# Designing a Minibinder for an IPExxxVDY Family Protein

A binder that covers aromatic side chains must also accommodate the polar groups around them, which give up water as the interface forms. This is the problem posed by our target, an IPExxxVDY family protein from a Bacteroidota bacterium, where the site mixes aromatic, amide and charged residues on a helix and nearby loops. All structures and outcomes here come from computation, not from an assay.

Target sequence: MRKTKFIVDHELEASVIGLVSTLKDYKLAWNINQVFKIDLFMQPELRIELVKDTDLSITNYLYSTEFQQIRLIKNKSNEANSGYLIPELVNFDFFIMISGENDLSSDDPVFDKMHTIKGINYFQLIDVSKLKSKDNFIF

Starting binder, 83 residues: GPEEIAREFLDKQIQAYPLPAEEAALLREAYDIVVDIAPRFTEEEVRELLREVKERLGEFMETGDSDALKEGVRELRELRARL

Each step mutates the best binder so far, called the parent, and is judged against it.

Step 1. A16K/G64D changes an alanine in the binder's first helix, which rests on target F41 and makes a backbone hydrogen bond with M42, and a loop glycine that grazes target K27. Predicted affinity is much higher, and this becomes the parent. K16 keeps the alanine's contacts and adds a salt bridge to target D39, while D64 forms one with K27. Complementary charge probably explains the gain, though the two contributions cannot be separated.

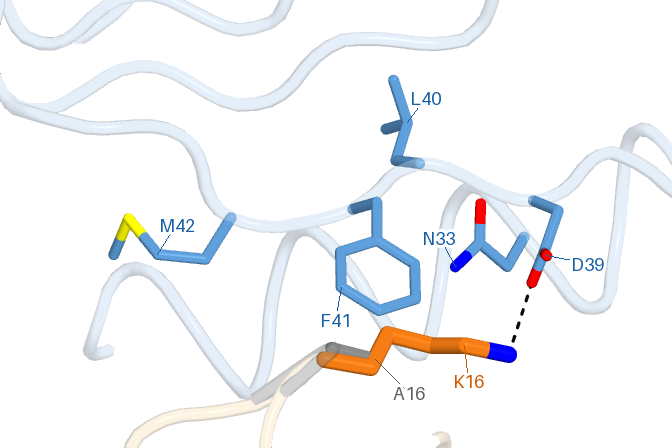
A16K near target D39, F41 and M42, with the old side chain gray, the new one orange and target residues blue. Throughout, dashed lines are the polar contacts of just the one model drawn; the text counts only contacts that most of the models share.

Step 2. G58I/F60Y alters third-helix residues that only brush target W30 and Y26, respectively. Computed binding drops sharply, and the parent stays. The model cannot place this binder reliably; isoleucine may crowd a spot where glycine fits, but the added hydroxyl could also matter.

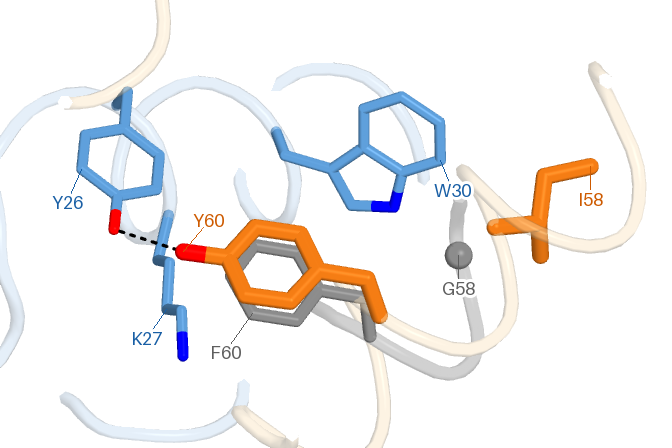
G58I and F60Y beside target Y26, K27 and W30.

Step 3. E62Y replaces a third-helix glutamate that forms a salt bridge with target K118. The predicted effect is negative, so E62 remains. The tyrosine lies against target K118 and G119, and other contacts appear elsewhere, but these apparently do not repay the lost charge pair.

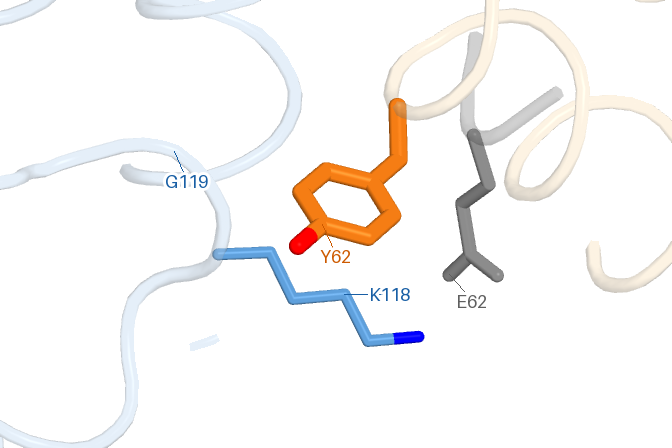
E62Y with target K118 and G119.

Step 4. K54Y exchanges a third-helix lysine that lies against target W30. The mutation is expected to enhance affinity and joins the parent. Y54 still contacts W30 and hydrogen bonds to target Q34. A rigid ring with a polar tip seems well suited to an indole flanked by an amide.

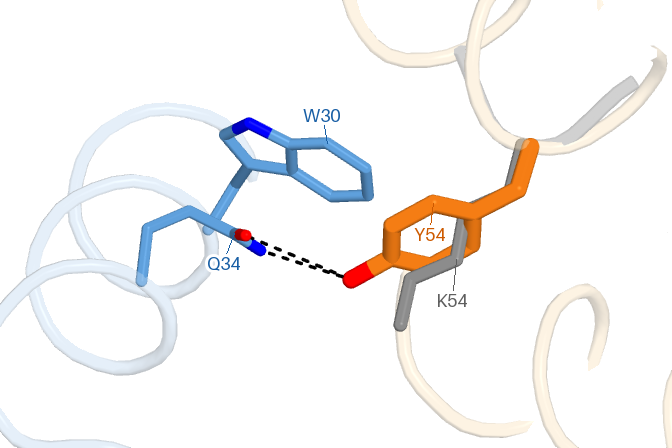
K54Y with target W30 and Q34.

Step 5. Y17K/P18V changes the loop after the first helix. Y17 covers target A29 and W30 and hydrogen bonds to N33, while P18 meets target M42 and Y61. Predicted affinity is far lower, and both mutations are dropped. No dependable complex emerges, plausibly because the loop loses both an aromatic surface and proline's rigidity.

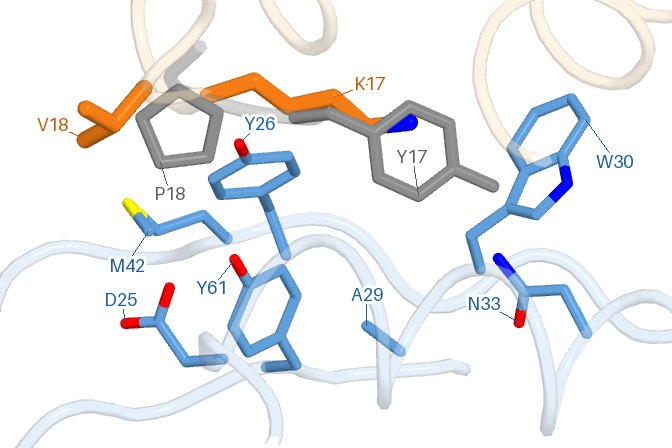
Y17K and P18V among target A29, W30, N33, M42 and Y61.

Step 6. K16R/M61F substitutes the lysine paired with target D39 and a third-helix methionine that spans target Y26, K27 and W30. Computed binding goes down steeply, leaving the parent in place. The binding mode becomes uncertain. Since arginine preserves the charge, the inflexible phenyl ring is the likelier cause, although neither mutation is isolated.

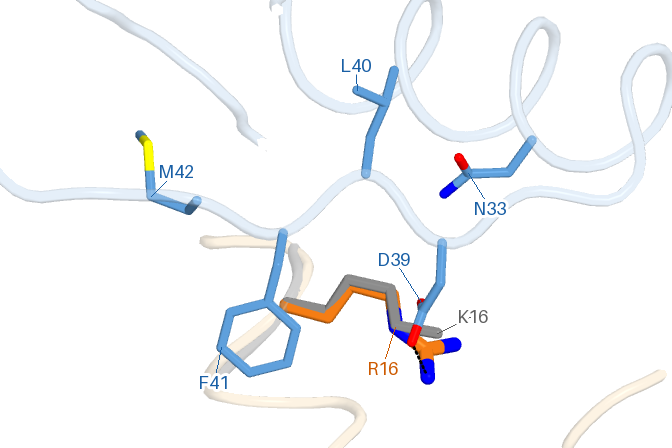
K16R near target D39, F41 and M42.

Step 7. K12H/M61E changes a first-helix lysine in marginal contact with target F41, along with the methionine lying on target Y26, K27 and W30. The predicted effect is strongly negative, and the pair is rejected. The model finds no convincing arrangement. Burying a carboxylate between aromatic rings may be costly, and histidine's share is unknown.

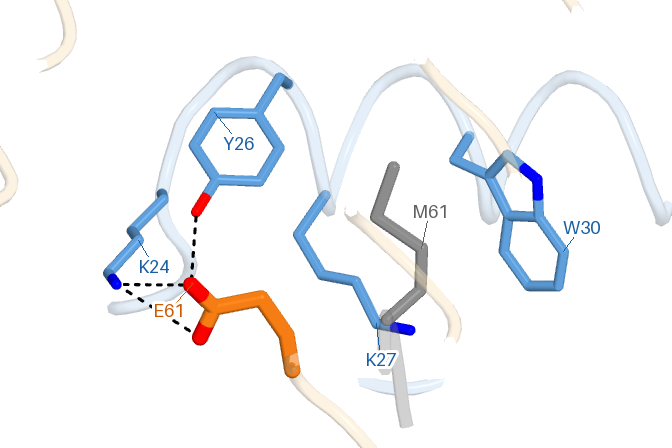
M61E beside target Y26, K27 and W30.

Step 8. P2A replaces a proline at the start of the first helix, with no lasting target contact. Predicted affinity is essentially unchanged, so the parent stands. Alanine also stays clear of the target. Elsewhere, binder K12 pairs with target D39 and binder F60 meets target Y26, without evident benefit.

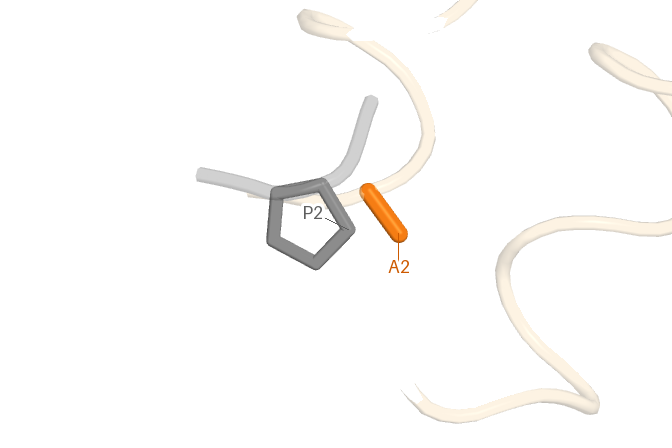
P2A, with no target residue close enough to draw.

Step 9. Y17R/P18I returns to the tyrosine on target A29, W30 and N33 and the proline on target M42 and Y61. The pair is expected to reduce affinity greatly and is discarded. Again the binder has no reliable placement, suggesting that a long cation and a branched hydrocarbon cannot together reproduce this loop's fit.

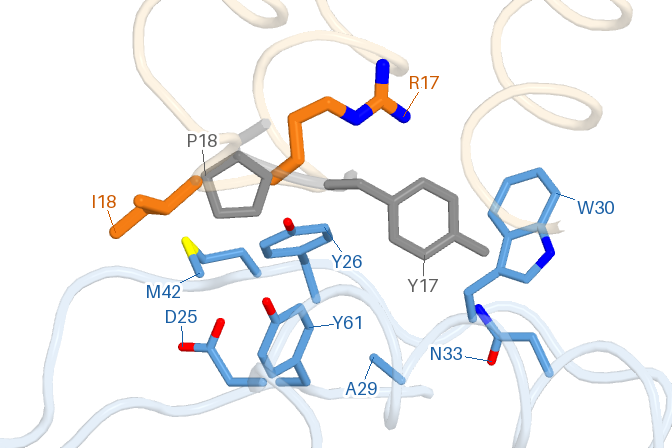
Y17R and P18I among target A29, W30, N33, M42 and Y61.

Step 10. Q15Y/M61N mutates a first-helix glutamine resting on target F41 and the methionine across target Y26, K27 and W30. Computed binding falls a long way, and neither mutation is kept. The modelled complex is unreliable. Asparagine may be too short and polar to replace methionine, though the tyrosine could contribute.

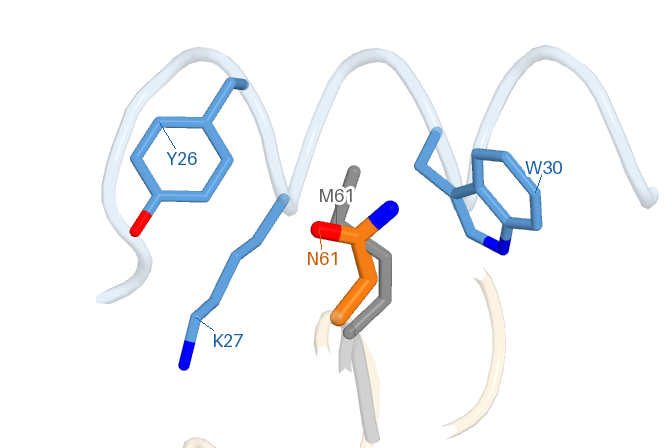
M61N beside target Y26, K27 and W30.

Step 11. K16M/G58D replaces the lysine paired with target D39 and the glycine that skims target W30. Predicted affinity is much lower, so the parent is retained. M16 keeps the contact with target F41 and the backbone bond to M42 but loses the salt bridge, while binder K12 forms one with D39. D58 presses against W30 and hydrogen bonds to it. Removing K16's charge or desolvating the aspartate may outweigh these new contacts.

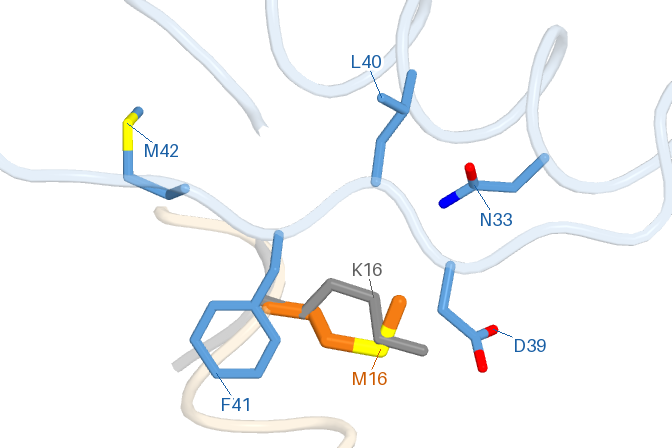
K16M near target D39, F41 and M42.

Step 12. Y17T alters only the loop tyrosine that contacts target A29, W30 and N33. The predicted effect is large and negative, and Y17 stays. No trustworthy complex results. This single mutation shows that the position matters in its own right, probably because tyrosine both covers nonpolar surface and reaches N33.

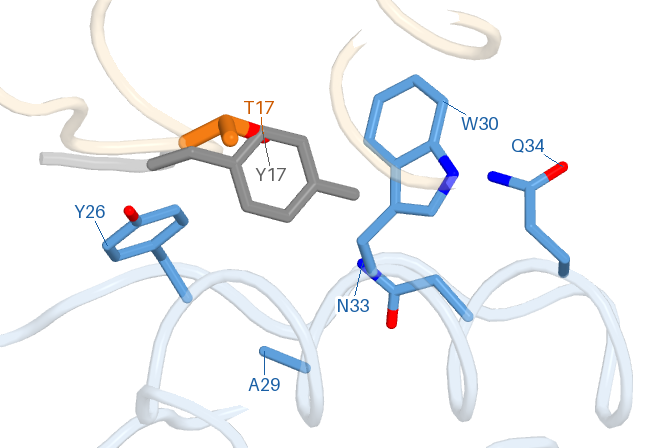
Y17T beside target A29, W30 and N33.

Step 13. L57F/G58K enlarges a third-helix leucine lying on target W30 and the glycine at that ring's edge. Computed binding goes down, and the parent is unchanged. Both new residues contact W30, and binder F60 gains contacts with target Y26 and K27. However, binder Y54 loses its bond to target Q34, and binder M61 leaves K27. The added bulk may shift the helix.

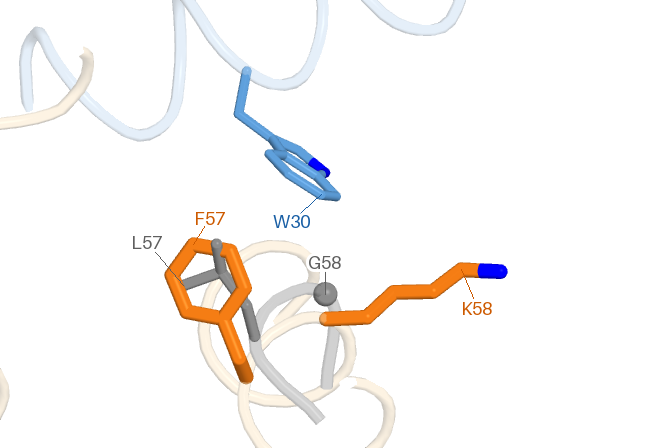
L57F and G58K against target W30.

Step 14. Y54R replaces the tyrosine that touches target W30 and hydrogen bonds to Q34. Predicted affinity is lower, so tyrosine is kept. Arginine makes the same contacts, which therefore do not explain the difference. Taken with the original lysine, the result suggests that a neutral ring suits this spot better than a flexible cation.

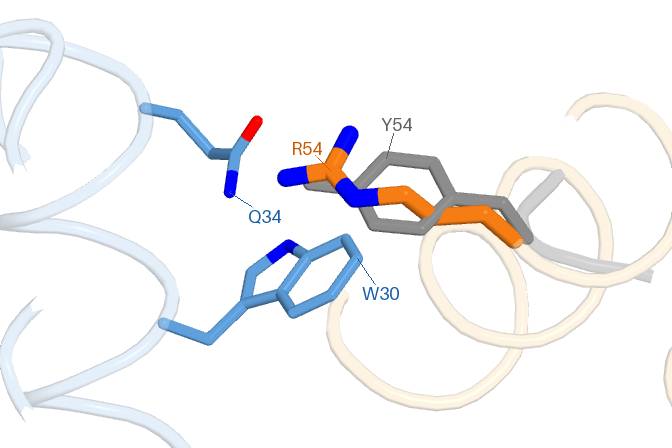
Y54R with target W30 and Q34.

Step 15. M61R changes just the methionine spanning target Y26, K27 and W30. This mutation is expected to reduce affinity severely and is set aside. The binder's position becomes doubtful. Arginine brings charge to a largely nonpolar patch beside a lysine, which probably accounts for the loss.

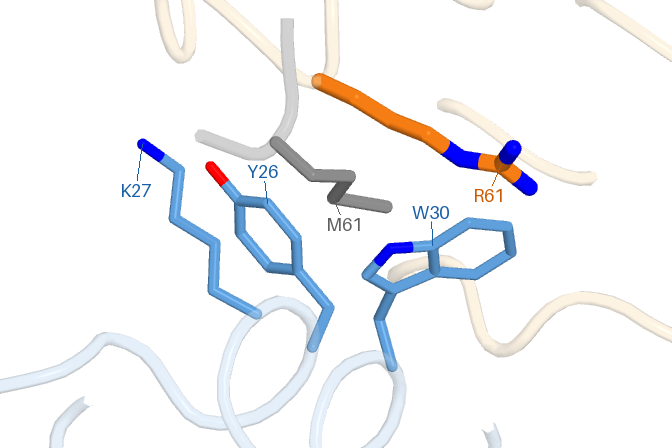
M61R beside target Y26, K27 and W30.

Step 16. Y31R/D65T changes a second-helix tyrosine and a loop aspartate, neither in steady contact with the target. Computed binding goes up, and both enter the parent. The new residues also remain off the interface. Binder K12 pairs with target D39 and binder F60 meets target Y26, but these contacts brought no gain in step 8, so the improvement is unexplained.

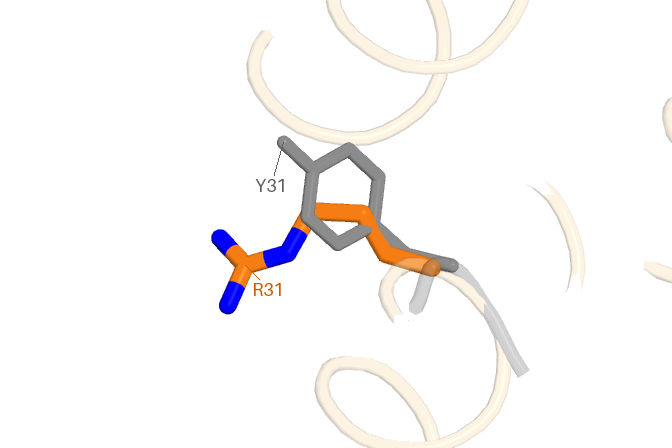
Y31R, with no target residue close enough to draw.

Step 17. Y17M/M61W exchanges the tyrosine on target A29, W30 and N33 and the methionine on target Y26, K27 and W30. Predicted affinity is far lower, and the parent holds. The model settles on no credible complex. Both replacements are hydrophobic, so shape or the tyrosine hydroxyl appears to matter as well.

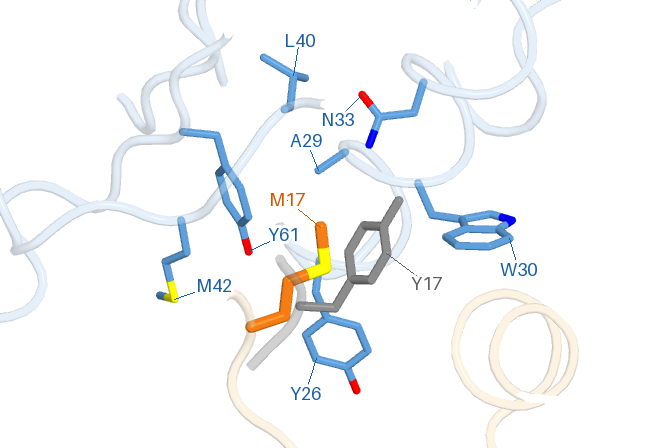
Y17M beside target A29, W30 and N33.

Step 18. K16E/L57Q reverses the charge paired with target D39 and puts an amide in place of the leucine on target W30. The predicted effect is heavily negative, and the pair is not adopted. No secure placement is found. Repulsion from D39 and poorer nonpolar cover for W30 are both plausible causes.

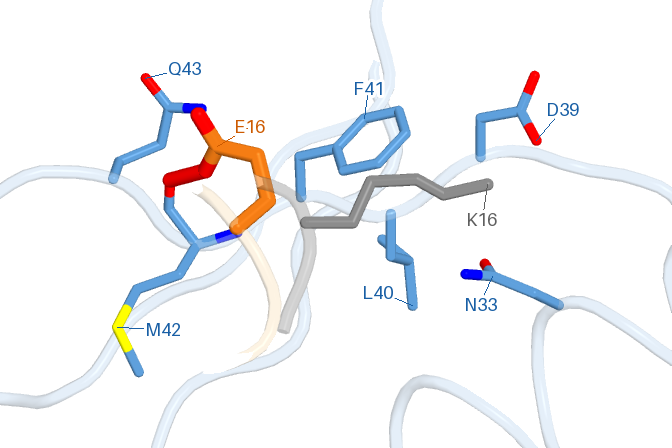
K16E near target D39, F41 and M42.

The best design carries A16K/Y31R/K54Y/G64D/D65T. Its interface is modelled with confidence, and its predicted affinity is much higher than that of the starting binder.

Final sequence: GPEEIAREFLDKQIQKYPLPAEEAALLREARDIVVDIAPRFTEEEVRELLREVYERLGEFMETDTSDALKEGVRELRELRARL

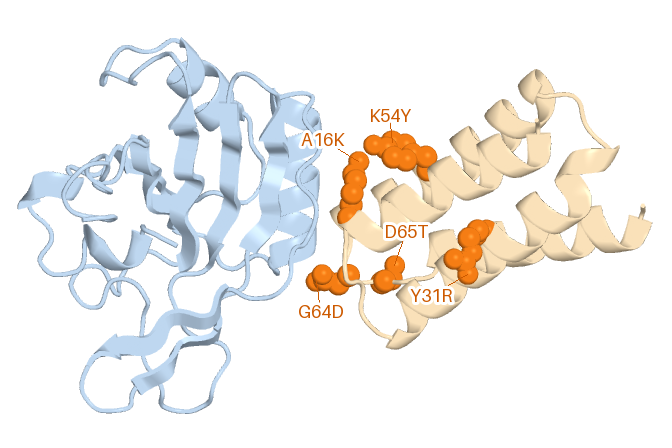
The final complex, with the target pale blue, the binder pale orange and side chains that differ from the start as orange spheres.

The predictions favor a binder that surrounds target W30 with well-fitted, uncharged side chains. Tyrosine at binder position 17 covers it and reaches target N33, while tyrosine at 54 does the same with target Q34. Flexible, nonpolar methionine at 61 spans target Y26, K27 and W30. Leucine at 57, glycine at 58 and proline at 18 are best retained, although they were changed only in pairs.

Around this core, the predictions favor complementary charges: binder K16, joined by K12, at target D39; binder E62 at target K118; and binder D64 at target K27. The first helix also covers target F41 and holds a backbone hydrogen bond to M42. The changes to avoid are replacing binder Y17 or M61, removing the charge at 62 and, less certainly, losing the positive charge at 16 or adding bulk at 57 and 58.